The starting design was a nanobody (VHH) set against a mostly helical face of 2-oxo-4-hydroxy-4-carboxy-5-ureidoimidazoline decarboxylase, an enzyme from Pseudomonadota. All structures and binding effects described here were computed, and none has been checked by experiment.

Target sequence: MDLPTLNGLDRAEFIDVLGGVFEHAPWVAEAAWTARPFASVDALHEAMLGAVRAAPEERQMALLRGHPELAGQEAQEGVLTAESTGEQNRLGFTRLSRDEFDLMQRINAAYREKFDMPCIVALRLHPTRQSVQAEMQRRLALTRDEEIDNNLDQVGHITRGRLDQILAG

Starting nanobody sequence: EVQLVESGGGLVQPGGSLRLSCAASGGTSSTDVMGWFRQAPGKEREFVAAIGRGFSITAYADSVKGRFTISADNSKNTAYLQMNSLKPEDTAVYYCAKKRGWRFRDWGQGTLVTVSS

A model of the two together, with the target as the first chain:
């Protein structure tokens, strides 16, 4: 759909269209509703990000904890990770060696244990599987405060990609 | 480098109103988030309200919705908290805060609000 159509939706329709952009967090679309009409996709995304920025930390953490974990399990991860299936195939995550799969599982487990949230990575921004793995390993060594910020930045990239797809002509 | 100066606290009767102000200096982004927290004696600091000044997006704690209104004057780098229908439970030190990135990192010294008959 296009922006003029989106700007013409009523509140319930707007939330139906955009409520899933942030994983399990329709309240982001609800908050962005108040900033309409939107002059661009950039303005819409910034309004949604503004709602997340205005939220208290516990709400931001709930959003992060509800986000699907990057896992080595093939394409059977529920509807919430379906958009990333093509990205995982492009990067070879469906063809991991046994050693690489075990490494990914150890990184995910260590990250979740250290930070109590998934390690969120916007796969479309990475040219190779090794680039993703290197980012995850580097981030495992950072502080909790740094990783909350990093995960929220990654959610910003993921959600922008989802908006671009919804508003693709 | 950011300094936050609160004003407007004081003593008020139940049902009364107060307006808090928070002037920020050293900050430059119109998309910065400013907010208010409060801390009652013996309690943890709690979120009250926040505003994304670039887009006028607001958030409120459930306990203050409908009674408190946050607003901003971007030309003065100032956030306001209009507090109406005040209750004794609103008695607290109110802290202005400003986000850098995603989280509140800059804090004011606080202003005392006392609601009592």
């Amino acid at each position: 759909m296009d922006l003029p159509t989106l700007n013409g939706l009523d509140r319930a329709e707007f939330i139906d269209v955009l409520g899933g952009v942030f994983e399990h967090a329709p309240w982001v679309a609800e908050a962005a509703w108040t900033a309409r009409p939107f002059a661009s996709v950039d303005a819409l995304h910034e309004a949604m990000l503004g709602a997340v920025r205005a939220a208290p930390e516990e709400r931001q953490m709930a959003l992060l904890r509800g986000h699907p974990e990057l896992a080595g399990q093939e394409a059977q991860e529920g509807v919430l990770t379906a958009e990333s299936t093509g990205e995982q195939n492009r990067l070879g995550f469906t063809r991991l060696s046994r050693d690489e799969f075990d490494l990914m599982q150890r990184i995910n487990a260590a990250y979740r244990e250290k930070f109590d949230m998934p390690c969120i990575v916007a796969l479309r921004l990475h040219p190779t599987r090794q680039s993703v793995q290197a980012e995850m390993q580097r981030r495992l060594a950072l502080t909790r405060d740094e990783e909350i910020d990093n995960n929220l930045d990654q959610v910003g990239h993921i959600t922008r990609g989802r908006l671009d797809q919804i508003l693709a002509g | 480098e950011v300094q936050l100066v609160e004003s407007g606290g004081g003593l008020v009767q139940p049902g009364g109103s107060l307006r808090l102000s928070c002037a920020a200096s050293g900050g430059t982004s119109s998309t910065d988030v400013m907010g208010w927290f409060r801390q009652a004696p013996g309690k943890e600091r709690e979120f009250v309200a926040a505003i994304g000044r670039g887009f006028s997006i607001t958030a409120y704690a459930d306990s203050v919705k409908g009674r408190f209104t946050i607003s901003a004057d971007n030309s003065k780098n100032t956030a306001y908290l209009q507090m109406n229908s005040l209750k004794p439970e609103d008695t607290a030190v109110y802290y202005c805060a400003k986000k850098r990135g995603w989280r509140f990192r800059d804090w004011g010294q606080g202003t005392l609000v006392t609601v009592s008959s």

Residues are numbered sequentially along each chain, not by an antibody scheme. The binder's CDR2 lay along target helices rich in alanine, with Ala50 and Ala59 against the target's Ala54, Phe55 against Glu46, and Ile57 against Ala31 and Ala51. Val33 of CDR1 and Phe47 of the framework met the target near Arg53 and Pro56, respectively. CDR3 covered a more charged area, where the binder's Lys99 and Trp102 flanked the target's Arg53, and its Arg103 and Arg105 paired with acidic side chains. Each mutant was built from the working design, the best so far, and compared with it.

Leucine in place of Val33, in CDR1, scored below the working design. Valine had rested against the target's Arg53 and Ala54, whereas the mutant could not be placed on the target reliably. The longer side chain may have been too bulky for such a close approach to the helix.

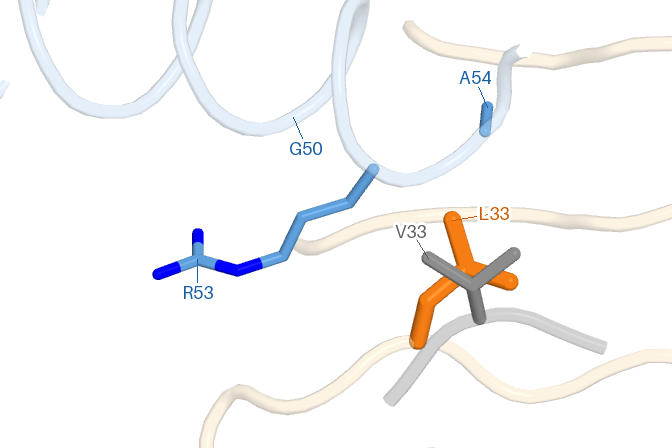
Leucine in place of binder Val33 near target Gly50, Arg53 and Ala54, with the old side chain gray, the new one orange and target residues blue. The close-ups each come from a single predicted structure, whose polar contacts are dashed; the discussion ignores those that don't recur across predictions.

Asparagine in place of Thr31, also in CDR1, left the ranking essentially unchanged. Neither polar side chain kept a lasting contact with the target, and threonine stayed.

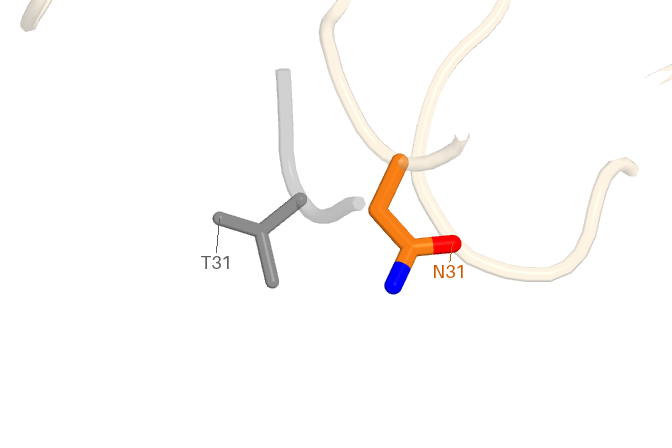
Asparagine in place of binder Thr31, with no target residue close enough to be drawn.

Tryptophan in place of Arg103, in CDR3, was disfavored by the calculation. Arginine had formed salt bridges with the target's Glu57 and Asp145 and leaned on Ile148. The mutant had no dependable binding mode, plausibly because a neutral, rigid indole could not replace those charge pairs.

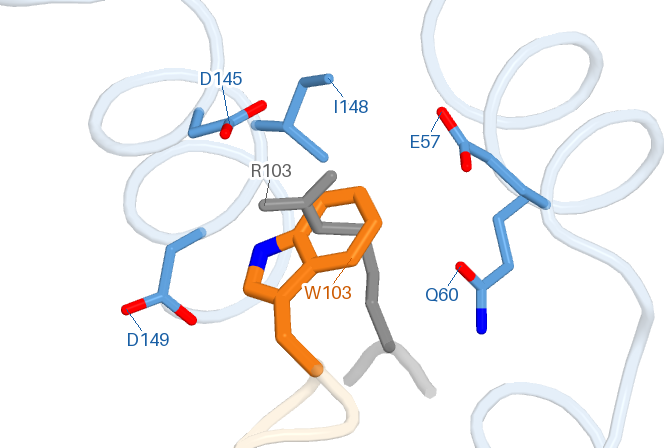
Tryptophan in place of binder Arg103, near target Glu57, Asp145, Ile148 and Asp149.

With leucine in place of Phe55, in CDR2, the design scored about level. The ring had lain against the target's Glu46, and leucine settled against neighboring Ala47 instead. A fairly large aliphatic group apparently served as well in this setting, but phenylalanine was retained.

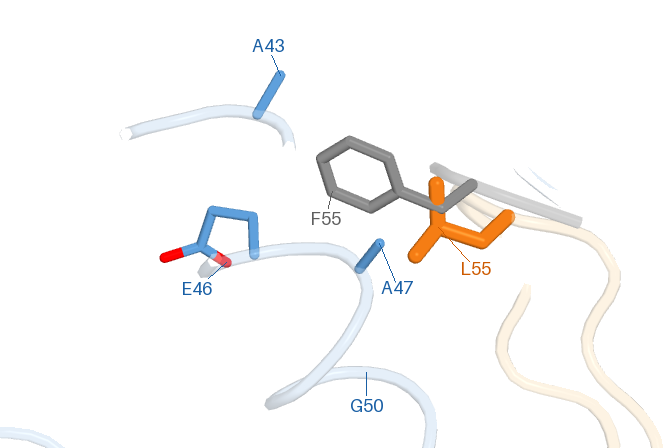
Leucine in place of binder Phe55, near target Ala43, Glu46, Ala47 and Gly50.

The predicted effect of glutamine in place of Trp102, in CDR3, was negative. Tryptophan had nestled among the target's Leu49, Val52, Arg53, Asp149 and Leu152, hydrogen bonding to Asp153 and, through the backbone, to Gln60. With glutamine, the position of the binder became uncertain. An amide can donate a hydrogen bond, but it presumably lacked the broad nonpolar surface to fill this site.

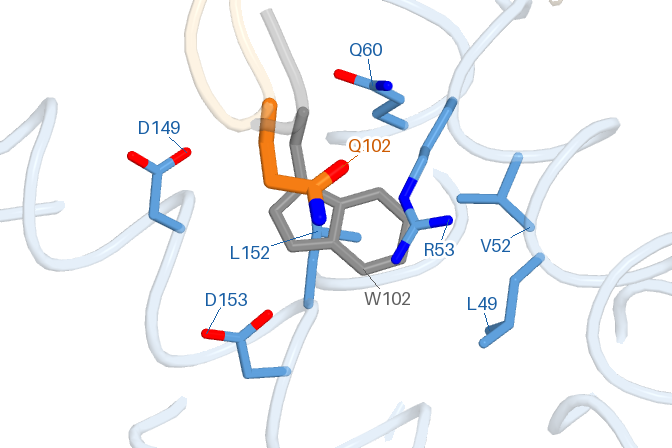
Glutamine in place of binder Trp102, among target Leu49, Val52, Arg53, Leu152 and Asp153.

Lysine in place of Arg103 ranked lower. Arginine's salt bridges to the target's Glu57 and Asp145 gave way to an unresolved pose, even though the positive charge remained. This suggested a need for the guanidinium group itself, which reaches farther and can share hydrogen bonds between carboxylates.

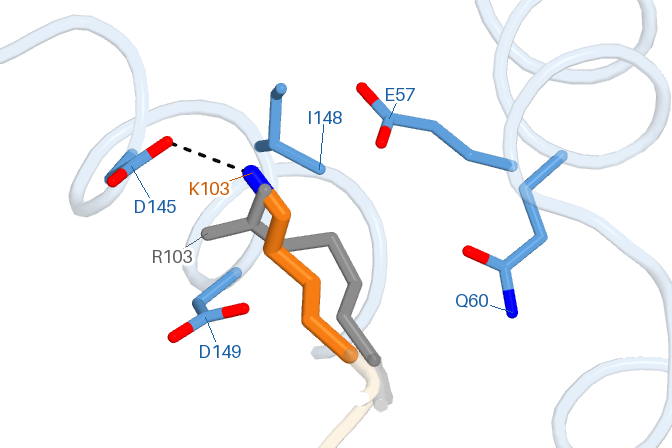
Lysine in place of binder Arg103, near target Glu57, Asp145, Ile148 and Asp149.

A CDR3 mutant combining tryptophan in place of Lys99 with aspartate in place of Gly101 was expected to reduce affinity. Lysine had lain along the target's Arg53 and hydrogen bonded to the backbone of Arg53 and Ala55, while glycine only grazed Arg53. No trustworthy complex emerged. Added bulk or a new negative charge near the acidic patch could have been responsible, but the two mutations were not tested apart.

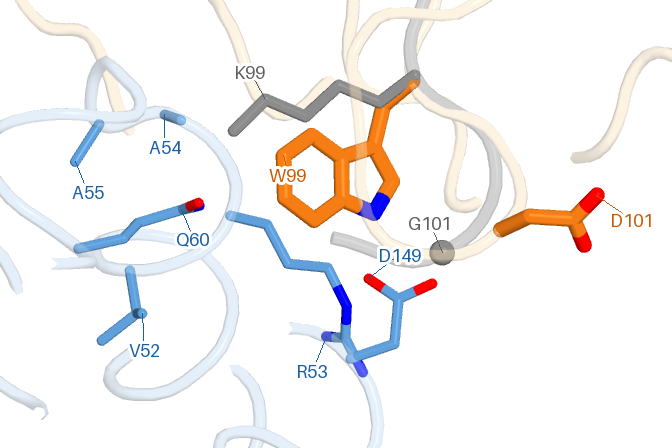
Tryptophan and aspartate in place of binder Lys99 and Gly101, laid onto the earlier design's pose near target Arg53, Ala55, Gln60 and Asp149.

Lysine in place of Trp102 scored below the working design. The indole's contacts with the target's Leu49, Val52 and Leu152 were not replaced by any well-defined arrangement. Although Asp149 and Asp153 lay nearby, a complementary charge seemed a poor substitute for covering those hydrophobic side chains.

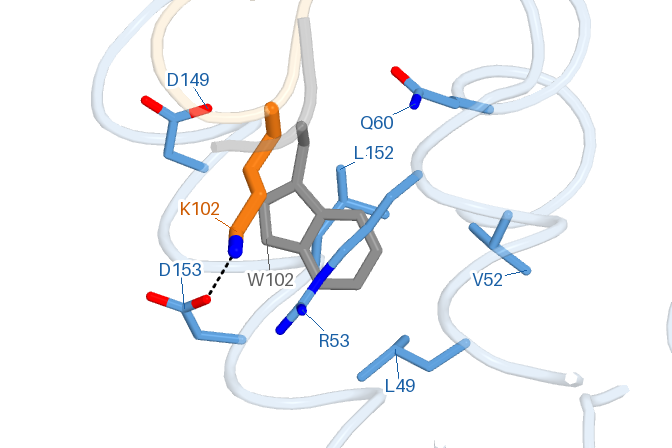
Lysine in place of binder Trp102, among target Leu49, Val52, Asp149, Leu152 and Asp153.

For threonine in place of Val33, the predicted effect was neutral. Threonine only brushed the target's Arg53 and Ala54, where valine had sat more firmly. It shares valine's compact, branched shape, so alongside the leucine result this suggested that size mattered more here than hydrophobicity. Valine was kept.

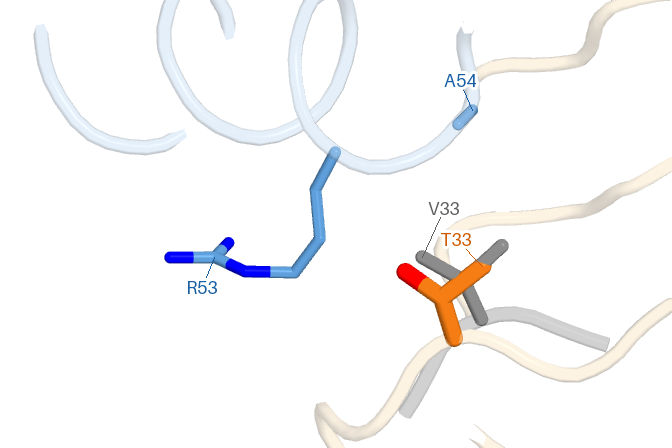
Threonine in place of binder Val33, beside target Arg53 and Ala54.

The calculation disfavored threonine in place of Trp102. A side chain this short could hardly span the space from the target's Leu49 to Asp153 as tryptophan had, and the mutant found no convincing placement. Like glutamine and lysine, it probably left the hydrophobic site underfilled.

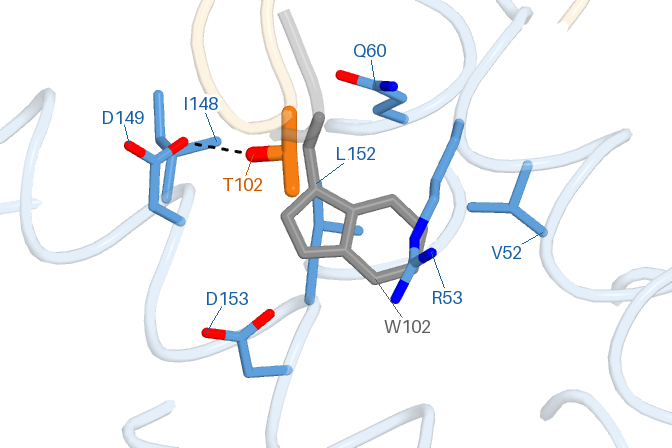
Threonine in place of binder Trp102, near target Val52, Arg53, Leu152 and Asp153.

Alanine in place of Gly52, in CDR2, scored far above the working design. Glycine had made no persistent contact, whereas the new methyl group rested on the target's Gly50. A glycine in a helix leaves a shallow hollow, which the methyl likely began to fill; alanine may also have stiffened the binder's loop. This mutant became the working design.

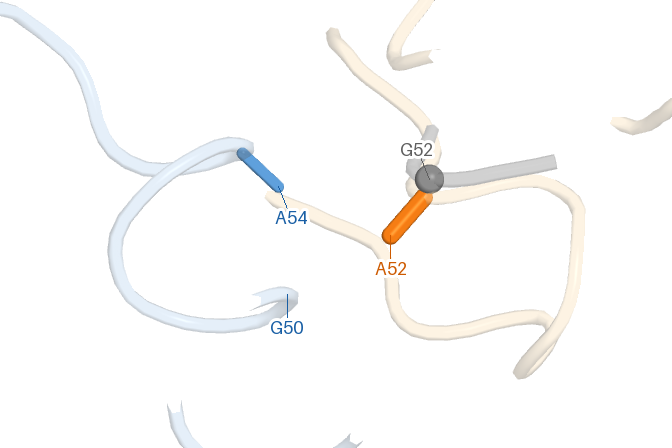
Alanine in place of binder Gly52, facing target Gly50 and Ala54.

Leucine in place of the new Ala52 was expected to enhance affinity, and was carried forward. It too sat over the target's Gly50, presumably filling the hollow more completely. Elsewhere, the binder's Gly101 gained a backbone hydrogen bond to the target's Arg53, while its Ala59 lost touch with Ala54 and its Arg105 lost a salt bridge to Asp149. The benefit may therefore have involved a small reseating of the whole interface.

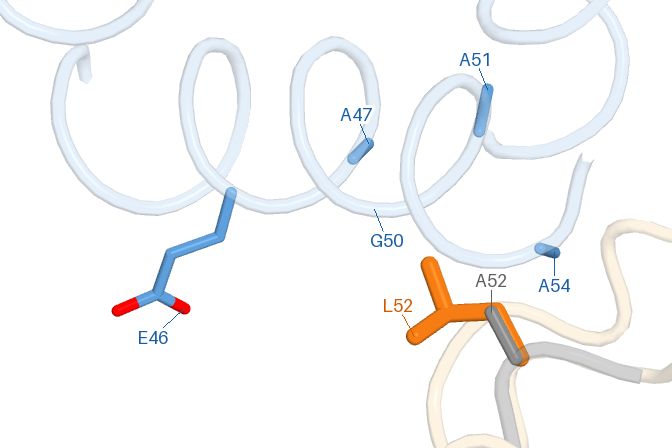
Leucine in place of binder Ala52, near target Ala47, Gly50, Ala51 and Ala54.

Phenylalanine in place of Trp102, together with lysine in place of Arg103, ranked far lower. Phenylalanine still met the target's Leu49, Arg53 and Leu152 and made a backbone hydrogen bond to Asp149, but it missed Val52 and could not reproduce the hydrogen bond to Asp153. Arginine had by now bridged Asp145 and Asp149 and bonded to the Asp145 backbone; lysine kept only the Asp145 salt bridge. The binder's Arg105 regained Asp149, while Gly101 lost its bond to Arg53. Lysine alone had already been unfavorable, so phenylalanine's share of the decline remained unclear.

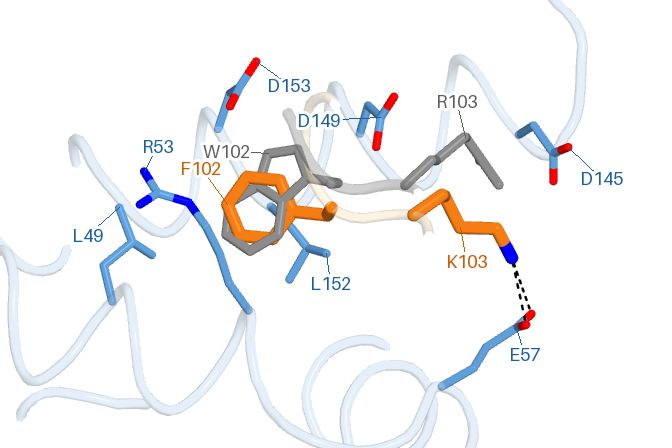
Phenylalanine and lysine in place of binder Trp102 and Arg103, near target Leu49, Arg53, Asp145, Asp149 and Asp153.

Valine in place of Phe55 had a strongly negative predicted effect. In this working design the ring spread over the target's Ala35, Ala43, Glu46 and Ala47, but valine only skimmed Ala35. The binder's Ile57 also let go of Ala31, and Trp102 of Leu49, although Arg103 gained contact with Ile148 and Arg105 paired with Asp149. Since leucine had been tolerated in the starting design, insufficient reach seemed a likelier cause than lost aromaticity.

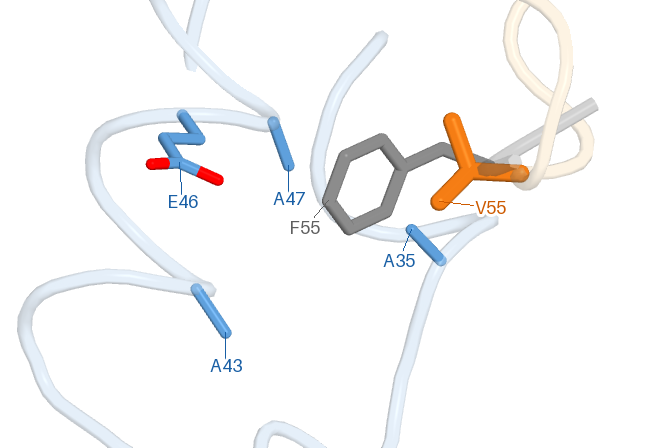
Valine in place of binder Phe55, near target Ala35, Ala43, Glu46 and Ala47.

Isoleucine in place of Ser30, in CDR1, ranked about the same. Neither residue engaged the target consistently, so the extra hydrophobic surface apparently had nothing to cover. Serine remained.

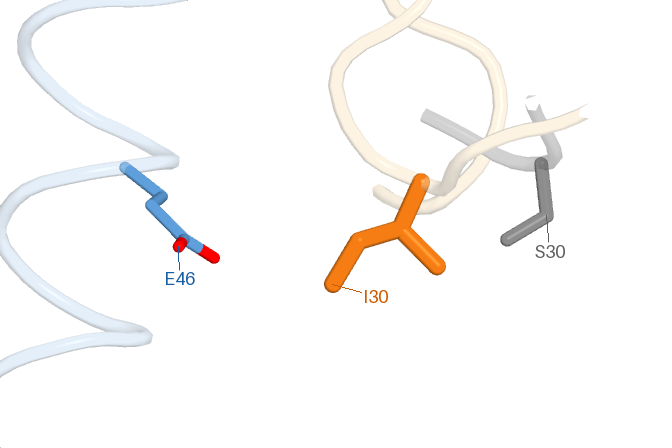
Isoleucine in place of binder Ser30, with target Glu46 nearby.

Glycine in place of Ser56 in CDR2, paired with valine in place of Lys99 in CDR3, was favored by the calculation. Position 56 had no stable target contact before or after. Valine stayed against the target's Arg53 but gave up lysine's hydrogen bond to its backbone. The binder's Trp102 recovered its backbone bond to Gln60 and pressed against Asp153, and Arg103 shifted its nonpolar contact from Asp145 to Ile148. Removing a positive charge beside Arg53 may have helped, as may a more pliable CDR2, but neither mutation could be credited alone. Both entered the working design.

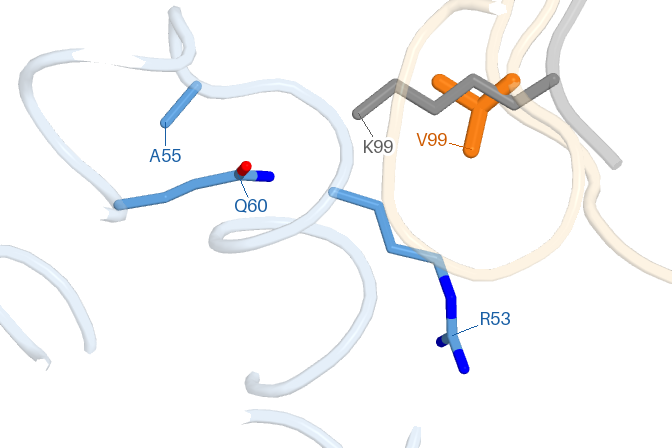
Valine in place of binder Lys99, near target Arg53, Ala55 and Gln60.

Tyrosine in place of Arg103 scored below the working design. It lay against the target's Ile148 and Asp149 and hydrogen bonded to the latter, but arginine's salt bridges to Asp145 and Asp149 and its bond to the Asp145 backbone were gone. The binder's Trp102 also drew away from Asp149 and Asp153, and Arg105 lost a salt bridge to Asp145. As with tryptophan and lysine, the missing guanidinium was the probable cause.

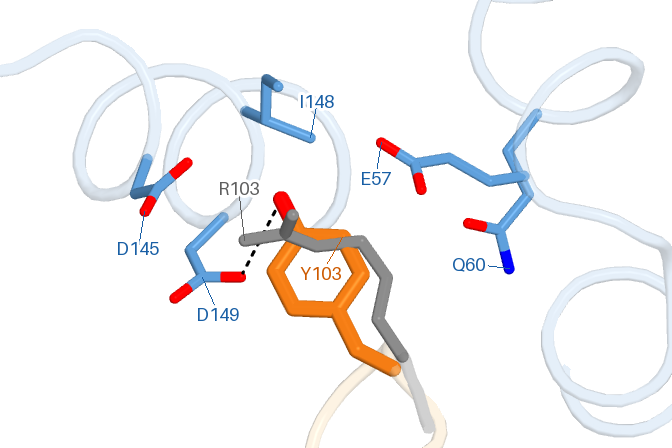
Tyrosine in place of binder Arg103, near target Asp145, Ile148 and Asp149.

With alanine in place of Ile57, in CDR2, the design ranked much lower. Isoleucine had covered the target's Ala31, Ala35, Ala47 and Ala51, while alanine made only glancing contact with Ala31 and Thr34. Because these target side chains are so short, the binder presumably had to supply the bulk that closed the gap.

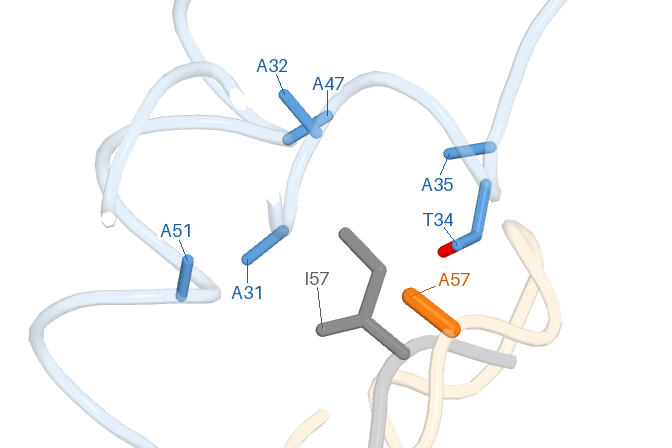
Alanine in place of binder Ile57, near target Ala31, Thr34, Ala35, Ala47 and Ala51.

The best design overall carried leucine in place of Gly52, glycine in place of Ser56 and valine in place of Lys99. It ranked far above the starting design and had a confidently predicted interface.

Final nanobody sequence: EVQLVESGGGLVQPGGSLRLSCAASGGTSSTDVMGWFRQAPGKEREFVAAILRGFGITAYADSVKGRFTISADNSKNTAYLQMNSLKPEDTAVYYCAKVRGWRFRDWGQGTLVTVSS

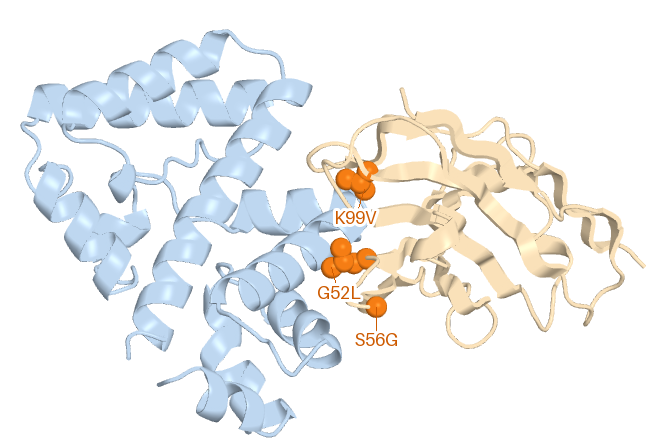
The whole final complex, with the target pale blue, the binder pale orange and side chains that differ from the start as orange spheres.

Taken together, the predictions favored substantial nonpolar side chains from CDR2 over the target's alanine-rich helices: leucine at binder position 52 over Gly50 and Ala47, phenylalanine at 55 reaching Ala35, Ala43 and Glu46, and isoleucine at 57 between Ala31 and Ala51. In CDR3 they favored tryptophan at 102, which covered the target's Leu49, Val52 and Leu152 while hydrogen bonding to Asp153, and arginine at 103, joined by Arg105, against the target's Asp145 and Asp149. Beside the target's Arg53, compact residues suited the models: valine or threonine at 33, and valine at 99, the latter tested only alongside Gly56.

The calculations argued against short side chains at binder positions 52, 55 and 57, leucine at 33, polar replacements for Trp102, and tryptophan at 99 combined with aspartate at 101. They also disfavored every replacement tried for Arg103, even lysine. The mutations at positions 30 and 31, which lay outside the steady contacts, offered no predicted gain.